# Fitting a nanobody to a HicB antitoxin, swap by swap

A surface that mixes oily and charged side chains poses an awkward chemical problem. Covering nonpolar groups is usually favorable, but stripping water from a nearby charge costs energy unless something replaces it. One such site lies on a type II toxin-antitoxin system HicB family antitoxin from Tissierellia, where leucines and phenylalanines share strands, loops and a stretch of helix with several acidic residues.

The target sequence: MFVVYPAIFLKGFDGGYTVNVPDLDGCLTEGKNLYEAFEMAEDAICSYLFEHYIDKIAFPPASDISNIEIKLDEEEKLIFDLSGSFISYVHANVGEFIKRSENKAVKKTLSIPSYLNEIGISKGVNFSQILQDALKNEFNLS

The starting binder, a nanobody (VHH): QVQLVETGGGLVQPGGSLRLSCTASGFSVSTFTMTWYRQAPGKQRELVAVIGFNGGLTNYTDSVRGRFTISRDNTKNMVYLQMNSLKPEDTAVYYCNVALGKSWGQGTQVTVSS

Predicted starting complex, target first:
């Protein structure tokens, strides 16, 4: 699951970039240099779209980059250097991000009958793995 | 949730000083360009000061340059505005925000009167 969105890279006077993605309302991040700005933009897009994925909402359509323009008012010119600012496409692998997020461990406090606990301890079972396998089977997940 | 809470305002005589504080939650002030704005009654909100996240470079509007100093404390996740040589024209509600931020706190009132 790959996406591409145009993003606005606004250069700060200290060499960093503020990045916003016009098609993704509220998708805002910063990077201390150009390389980090692209990495942070990819991550911000993934994080934004992960909520759409969880909520089963369609991803917003991407605009054509030619329809996007950087506009800075006089106050914003005190914040950003227009001459160093630019617009670029940013690609993101949302599918890989989803896989990593679904594999993040979460602690659960549960109760089980004492005899099962004692048998499990004596046999050295991995309770967490057994629980994960059982849940995957219950949900018909591979 | 991103939240910004401004404090430190008050009533002060002309020539006096105040230090405003901005407490951020839901993000780190060290990773964003931070700003102070102010809004006087019946006027539009206007930029006052900027501090860059990379290297901490500061900038100010002409009306406050040399009198106000923006700074941040990353360990407390706070941004400050030290205001010296205050004038009646500095009377306003002061707000902090991330650069390009669209969500505003309640602000803190600064009143400079003789």
């Amino acid at each position: 699951m790959f996406v591409v969105y145009p993003a606005i890279f606004l250069k700060g006077f200290d060499g960093g970039y503020t990045v916003n993605v016009p098609d993704l309302d509220g998708c805002l991040t910063e990077g201390k240099n150009l390389y980090e700005a692209f990495e942070m933009a990819e991550d911000a897009i993934c994080s934004y779209l992960f909520e759409h994925y969880i909520d089963k909402i369609a991803f917003p359509p991407a605009s054509d980059i030619s329809n996007i323009e950087i506009k800075l008012d006089e106050e914003e010119k005190l914040i950003f250097d227009l001459s160093g600012s630019f617009i670029s496409y940013v690609h993101a692998n949302v599918g890989e991000f989803i896989k990593r997020s679904e594999n993040k461990a979460v602690k659960k406090t549960l109760s089980i009958p004492s005899y099962l606990n004692e048998i499990g301890i004596s046999k050295g079972v991995n309770f967490s793995q057994i629980l994960q396998d059982a849940l995957k089977n219950e949900f018909n997940l591979s | 949730q991103v939240q910004l809470v401004e404090t430190g305002g008050g009533l002060v005589q002309p020539g006096g000083s105040l230090r405003l504080s901005c407490t951020a939650s839901g993000f780190s002030v060290s990773t964003f360009t931070m700003t102070w704005y102010r809004q006087a009654p019946g006027k539009q909100r206007e930029l006052v000061a900027v501090i860059g996240f990379n290297g901490g470079l500061t900038n100010y509007t002409d009306s406050v340059r040399g009198r106000f100093t923006i700074s941040r404390d990353n360990t407390k996740n706070m941004v400050y505005l030290q205001m010296n040589s205050l004038k009646p024209e500095d009377t306003a509600v002061y707000y902090c925000n991330v650069a390009l931020g669209k969500s505003w706190g309640q602000g803190t009132q600064v009143t400079v009167s003789s």

All structures and binding effects described here were computed, and none was measured. Residues are numbered sequentially along each chain, without an antibody numbering scheme.

In the starting model, the nanobody touched the target with its three binding loops, CDR1 to CDR3, and with framework residue L47. A script chose the swaps, and each mutant was built from the running best and compared with it.

## 1. L100→D

Binder L100, in CDR3, rested against target L28 and F80. Swapping it for aspartate made the modelled interaction much weaker. No reliable bound arrangement emerged, probably because a charge was a poor substitute for leucine beside those nonpolar side chains.

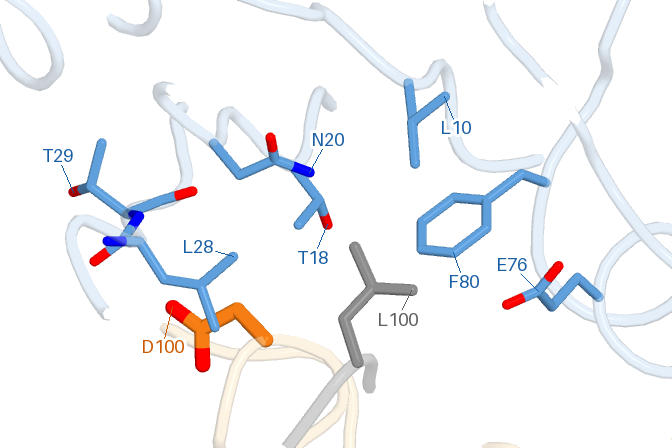
L100→D overlaid on the earlier pose, with the old side chain gray, the new one orange and target residues, including L28 and F80, blue. Here and below, any dashes link polar atoms that lie close in one sampled model; a bond that most other predictions lack is treated as absent in the text.

## 2. G101→S

Next along CDR3, G101 had no consistent contact with the target. With serine there, the modelled interaction was essentially unchanged, so glycine stayed. The new side chain only grazed target L28, apparently too lightly to matter.

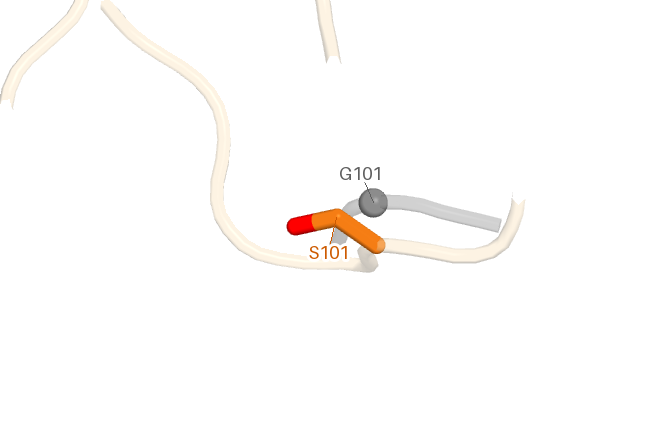
G101→S, with no target residue near enough to draw.

## 3. A99→V

CDR3's A99, which brushed target L28, I79 and F80, became valine. The modelled interaction held about level, and the swap was not kept. Valine settled against target I79 and F80, while binder N54 stopped leaning on target K32, so gain and loss may have cancelled.

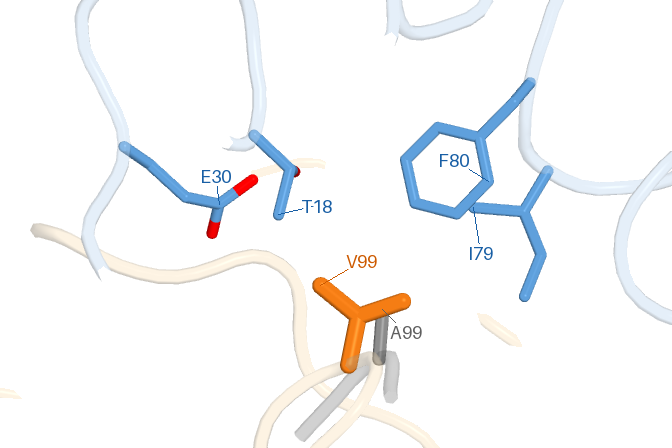
A99→V beside target T18, E30, I79 and F80.

## 4. T35→Y

In CDR1, T35 made only light contact with target I79. Tyrosine in its place left the modelled interaction far weaker. The mutant could not be placed with confidence; one plausible reason is that the large ring had no room.

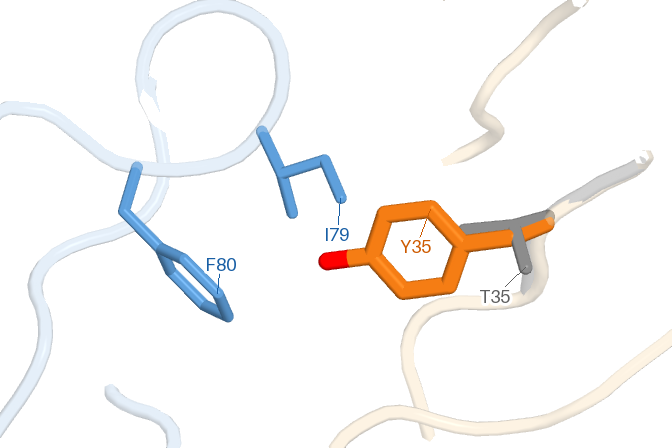
T35→Y overlaid on the earlier pose, near target I79 and F80.

## 5. G52→K

G52, in CDR2, just reached target D14 and was swapped for lysine. The modelled interaction weakened sharply, and no dependable pose was found. A nearby acid was evidently not enough, perhaps because lysine's charged tip would have been partly buried without pairing well.

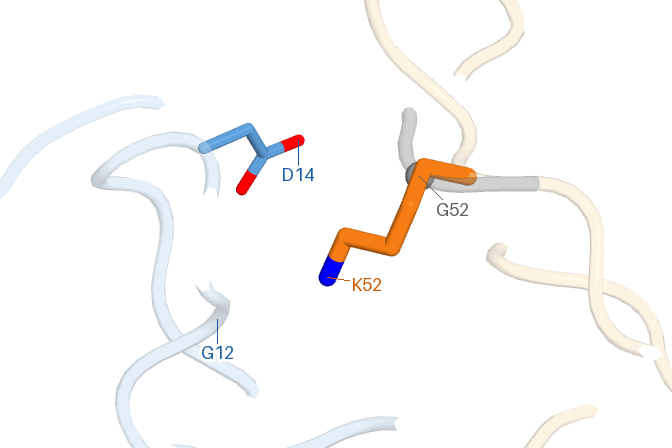
G52→K with target G12 and D14.

## 6. A99→P

This mutant put proline at CDR3's A99, the light contact with target L28, I79 and F80. Little changed in the strength of the modelled interaction, and the starting design remained the running best. Like valine, proline pressed on target I79 and F80 while binder N54 lost its packing against target K32. The position seemed to tolerate compact nonpolar residues.

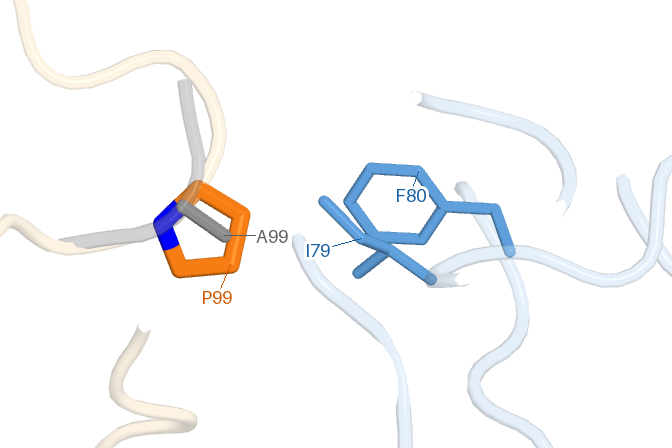
A99→P next to target I79 and F80.

## 7. T31→S and G55→N

Two swaps came together: serine for CDR1's T31, which skimmed target E30, and asparagine for CDR2's G55, which skimmed target D14. The modelled interaction got stronger, and this mutant became the running best.

S31 still hardly met target E30, whereas N55 formed a hydrogen bond to the backbone of target D14. That bond may have helped, but neither swap was tested alone.

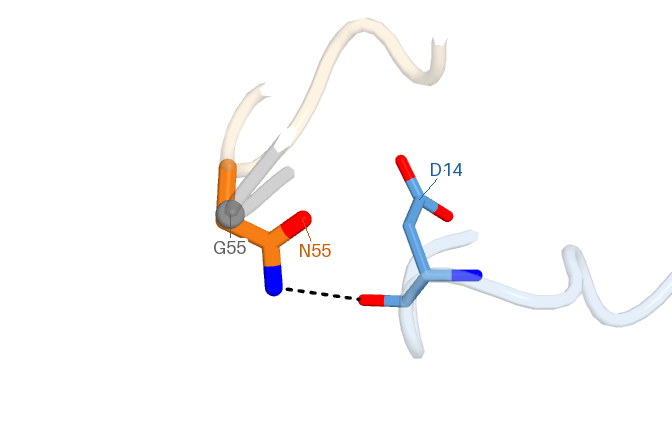
G55→N beside target D14.

## 8. L100→S

Serine replaced CDR3's L100, which lay against target L28 and F80. The result was a far weaker modelled interaction, without a trustworthy pose. Because serine is neutral, aspartate's charge was probably not the whole problem earlier: both swaps traded nonpolar bulk for a polar group.

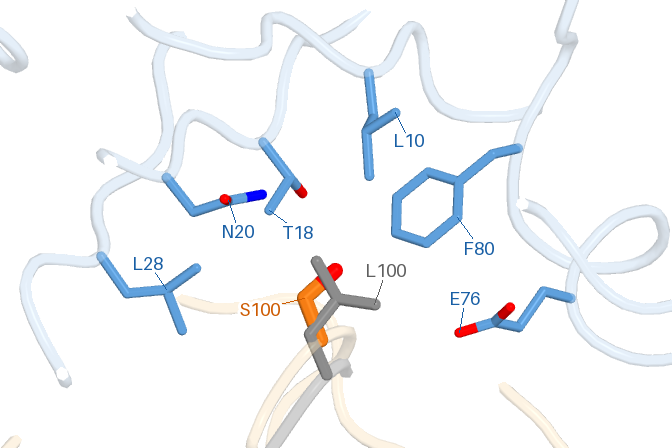
L100→S among target residues including L10, L28 and F80.

## 9. G52→W

CDR2's G52, now in glancing contact with target F13 and D14, became tryptophan. This strengthened the modelled interaction, and W52 joined S31 and N55 in the running best.

The ring lay against target F13, D14 and I79, and W52 hydrogen-bonded to the backbone of I79. It probably filled vacant space with a broad, uncharged surface that lysine could not offer. That apparently outweighed the losses: binder V50 left target F13, and binder F53 and N55 lost hydrogen bonds to target D14.

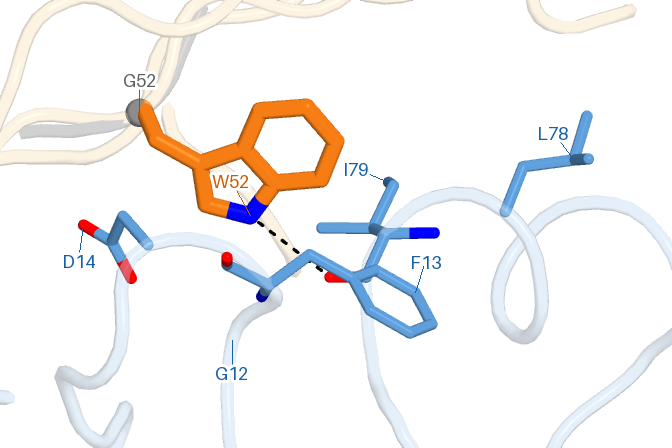
G52→W with target G12, F13, D14, L78 and I79.

## 10. L100→A

By now L100 in CDR3 nestled against target L10, L28 and F80. Trimming it to alanine weakened the modelled interaction. A100 reached only F80 of those three, and a new contact between binder F53 and target G16 did not compensate. The patch seemed to need length as well as nonpolar character.

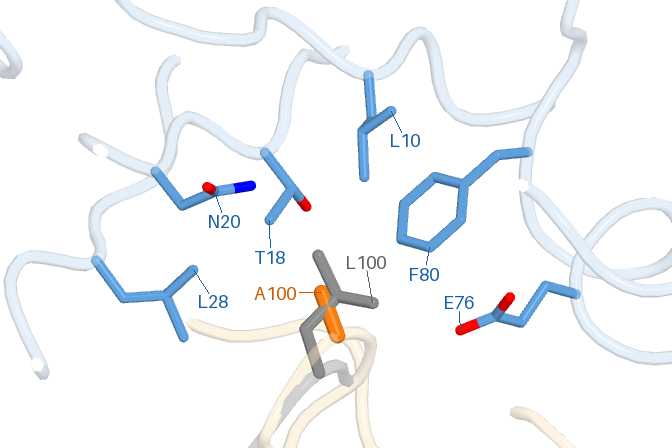
L100→A facing target residues including L10, L28 and F80.

## 11. A99→D

Aspartate took the place of CDR3's A99, at the edge of target L28, I79 and F80. The modelled interaction became much weaker. D99 held no stable contact, and a hydrogen bond from binder T33 to target E30 disappeared. Since valine and proline were tolerated, charge in oily surroundings is a likelier cause than size.

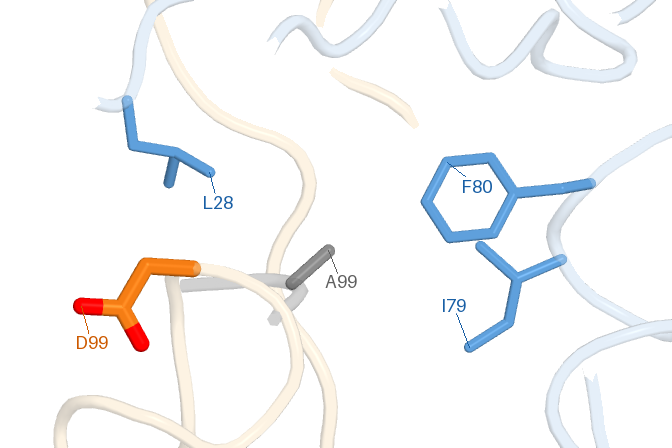
A99→D near target L28, I79 and F80.

## 12. W52→F and N59→W

In CDR2, phenylalanine replaced W52, which covered target F13, D14 and I79 and bonded to the I79 backbone, while tryptophan replaced N59, which grazed target L78. Together they gave a weaker modelled interaction, and both were dropped.

F52 kept the packing but had no donor for the hydrogen bond, and W59 leaned on target L78. Among other shifts, binder T33 lost a hydrogen bond to target E30, and binder L100 left target L28. The missing bonds may explain the result, though neither swap can be singled out.

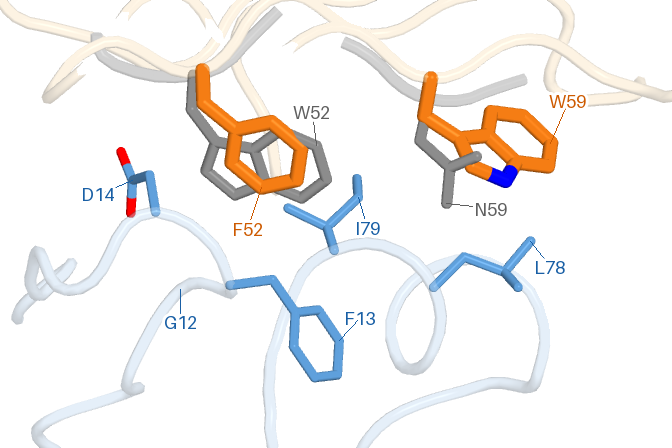
W52→F and N59→W with target residues including F13, L78 and I79.

## 13. F53→I

CDR2's F53 lay across target E30, G31 and K32. With isoleucine there, the modelled interaction grew stronger, and the swap was carried into the running best.

I53 stayed against target E30 and K32, and its backbone regained the hydrogen bond to target D14. That aspartate also gained a hydrogen bond from binder N54 and contact with binder L57, while losing contact with binder N55. The smaller side chain may have let the loop seat better.

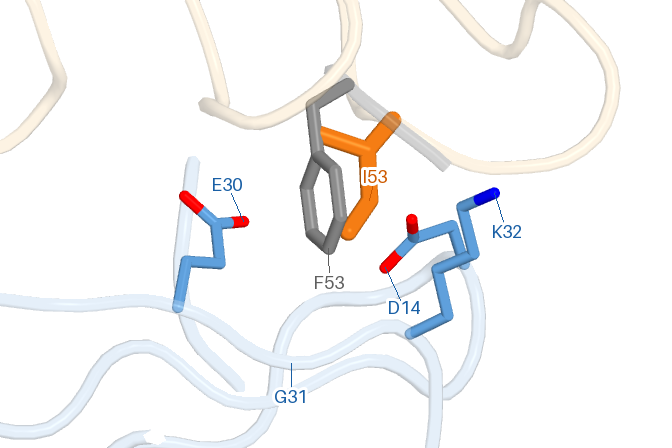
F53→I beside target D14, E30, G31 and K32.

## 14. F32→L

Binder F32, in CDR1, sat against target T29 and E30 and was changed to leucine. The modelled interaction came out weaker. L32 retained only the E30 contact, suggesting that the broader ring was needed to span both target residues.

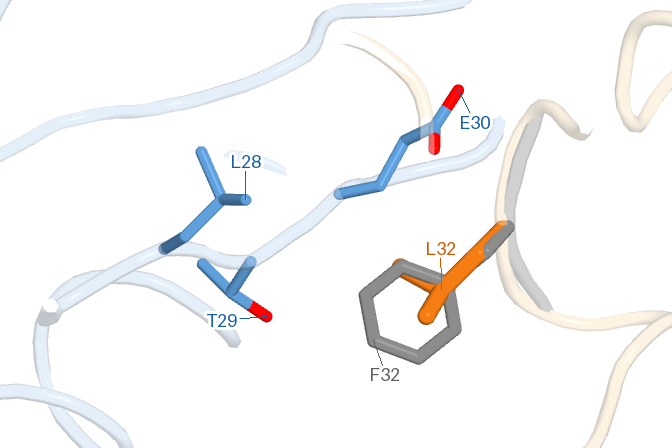
F32→L alongside target L28, T29 and E30.

## 15. I53→H

Histidine was swapped in for CDR2's I53, which touched target E30 and K32 and bonded through its backbone to target D14. The modelled interaction weakened.

H53 kept the packing and added a hydrogen bond to target E30. However, target D14 lost hydrogen bonds from binder residues 53 and 54 and its contact with binder L57, regaining only binder N55. The new bond seemed a poor trade for that network.

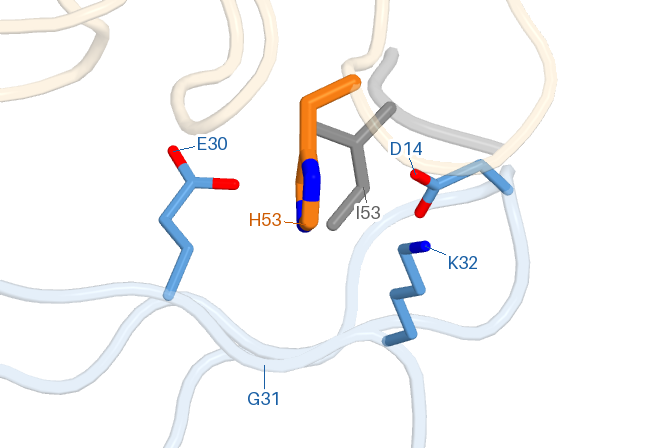
I53→H with target D14, E30, G31 and K32.

## 16. W52→Y and N55→E

This CDR2 pair put tyrosine at W52 and glutamate at N55. W52 contacted target G12, F13, D14 and I79 and bonded to the I79 backbone, while N55 no longer had a steady partner. The modelled interaction stayed about the same, so the running best was retained.

Y52 reproduced tryptophan's contacts, hydrogen bond included, and E55 found no lasting partner. Binder V50 lost contact with target I79, and binder I53 its bond to target D14. The result fits a preference for an aromatic hydrogen-bond donor at 52, although tyrosine was not tested alone.

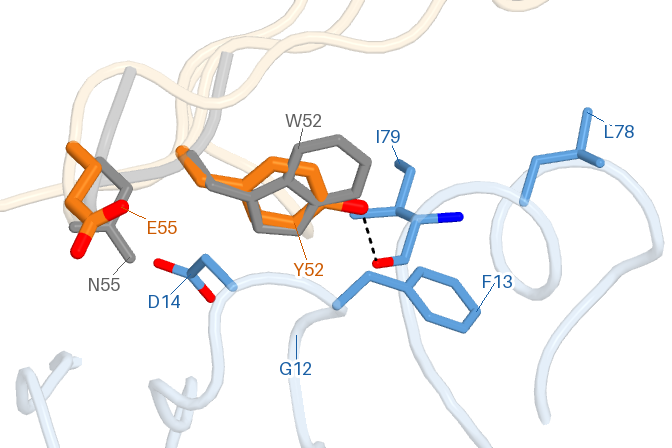
W52→Y and N55→E near target residues including F13, D14 and I79.

## 17. V50→D and I53→K

Aspartate replaced V50, which rested on target I79, and lysine replaced I53, its CDR2 neighbor at target D14, E30 and K32. The modelled interaction was far weaker, with no convincing pose. A charge against target I79 could have been costly, as could disturbing the loop at 53, but their effects cannot be separated.

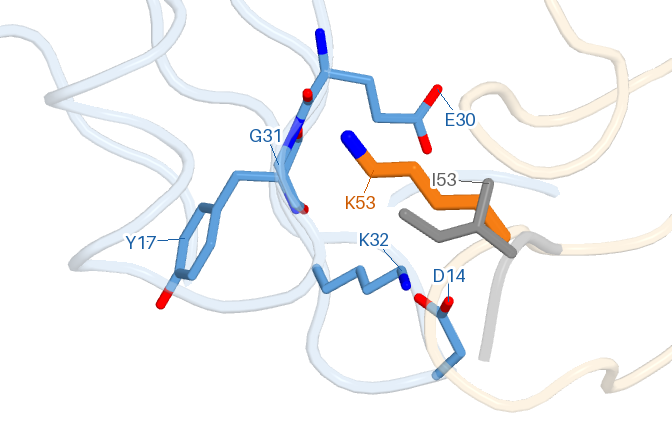
I53→K overlaid on the earlier pose, near target residues including D14, E30 and K32.

## 18. I53→R

Here CDR2's I53, with its packing against target E30 and K32 and backbone bond to target D14, became arginine. A weaker modelled interaction followed. R53 stretched over target E30, G31 and K32 but lost the D14 bond and formed no salt bridge, while binder L100 exchanged target E76 for T18. As with histidine, the loop probably fitted D14 less well.

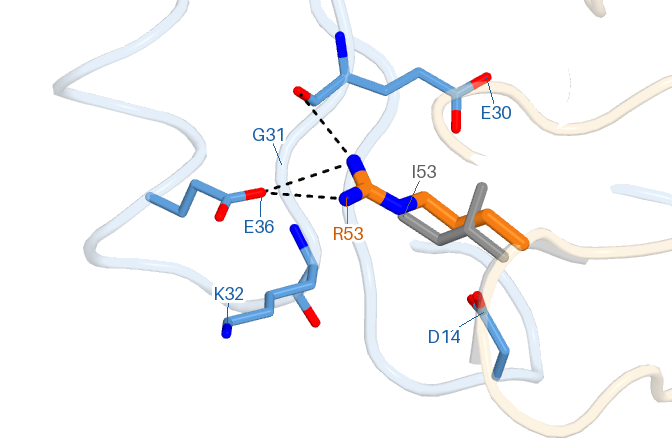
I53→R with target D14, E30, G31, K32 and E36.

## The best design

The overall best was mutant 13, carrying T31→S, G52→W, F53→I and G55→N. Its modelled interaction was much stronger than the starting design's, and its interface was predicted with confidence.

Its sequence: QVQLVETGGGLVQPGGSLRLSCTASGFSVSSFTMTWYRQAPGKQRELVAVIWINNGLTNYTDSVRGRFTISRDNTKNMVYLQMNSLKPEDTAVYYCNVALGKSWGQGTQVTVSS

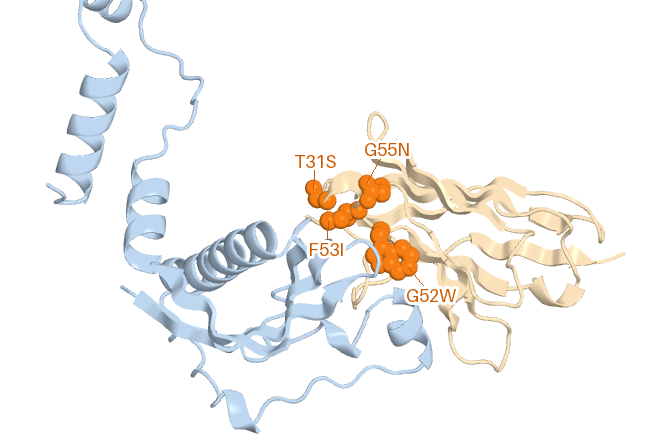
The final complex, with the target pale blue, the binder pale orange and side chains that differ from the start as orange spheres.

## What this target wants from a binder

In CDR2, the predictions favor an aromatic ring at 52 that covers target G12, F13, D14 and I79 and donates a hydrogen bond to the I79 backbone: tryptophan, or possibly tyrosine. At 53 they prefer isoleucine to phenylalanine, histidine or arginine, apparently because it helps the loop, including binder N54 and L57, close around target D14.

In CDR3, they favor leucine at 100, against target L10, L28 and F80, and a compact nonpolar residue at 99. In CDR1, phenylalanine suits position 32, beside binder T33 and its hydrogen bonds to target E30. Binder L47 and V50 supply nonpolar contact with the target helix around I79, although T33 and L47 were never varied and V50 never alone.

The predictions argue against short or polar residues at binder position 100, aspartate at 99 and a bulky ring at 35. They also discourage adding positive charge simply because the target has acids nearby: every mutant with lysine or arginine at 52 or 53 had a weaker modelled interaction. What they favor is well-fitted nonpolar packing, supported by hydrogen bonds involving the backbone.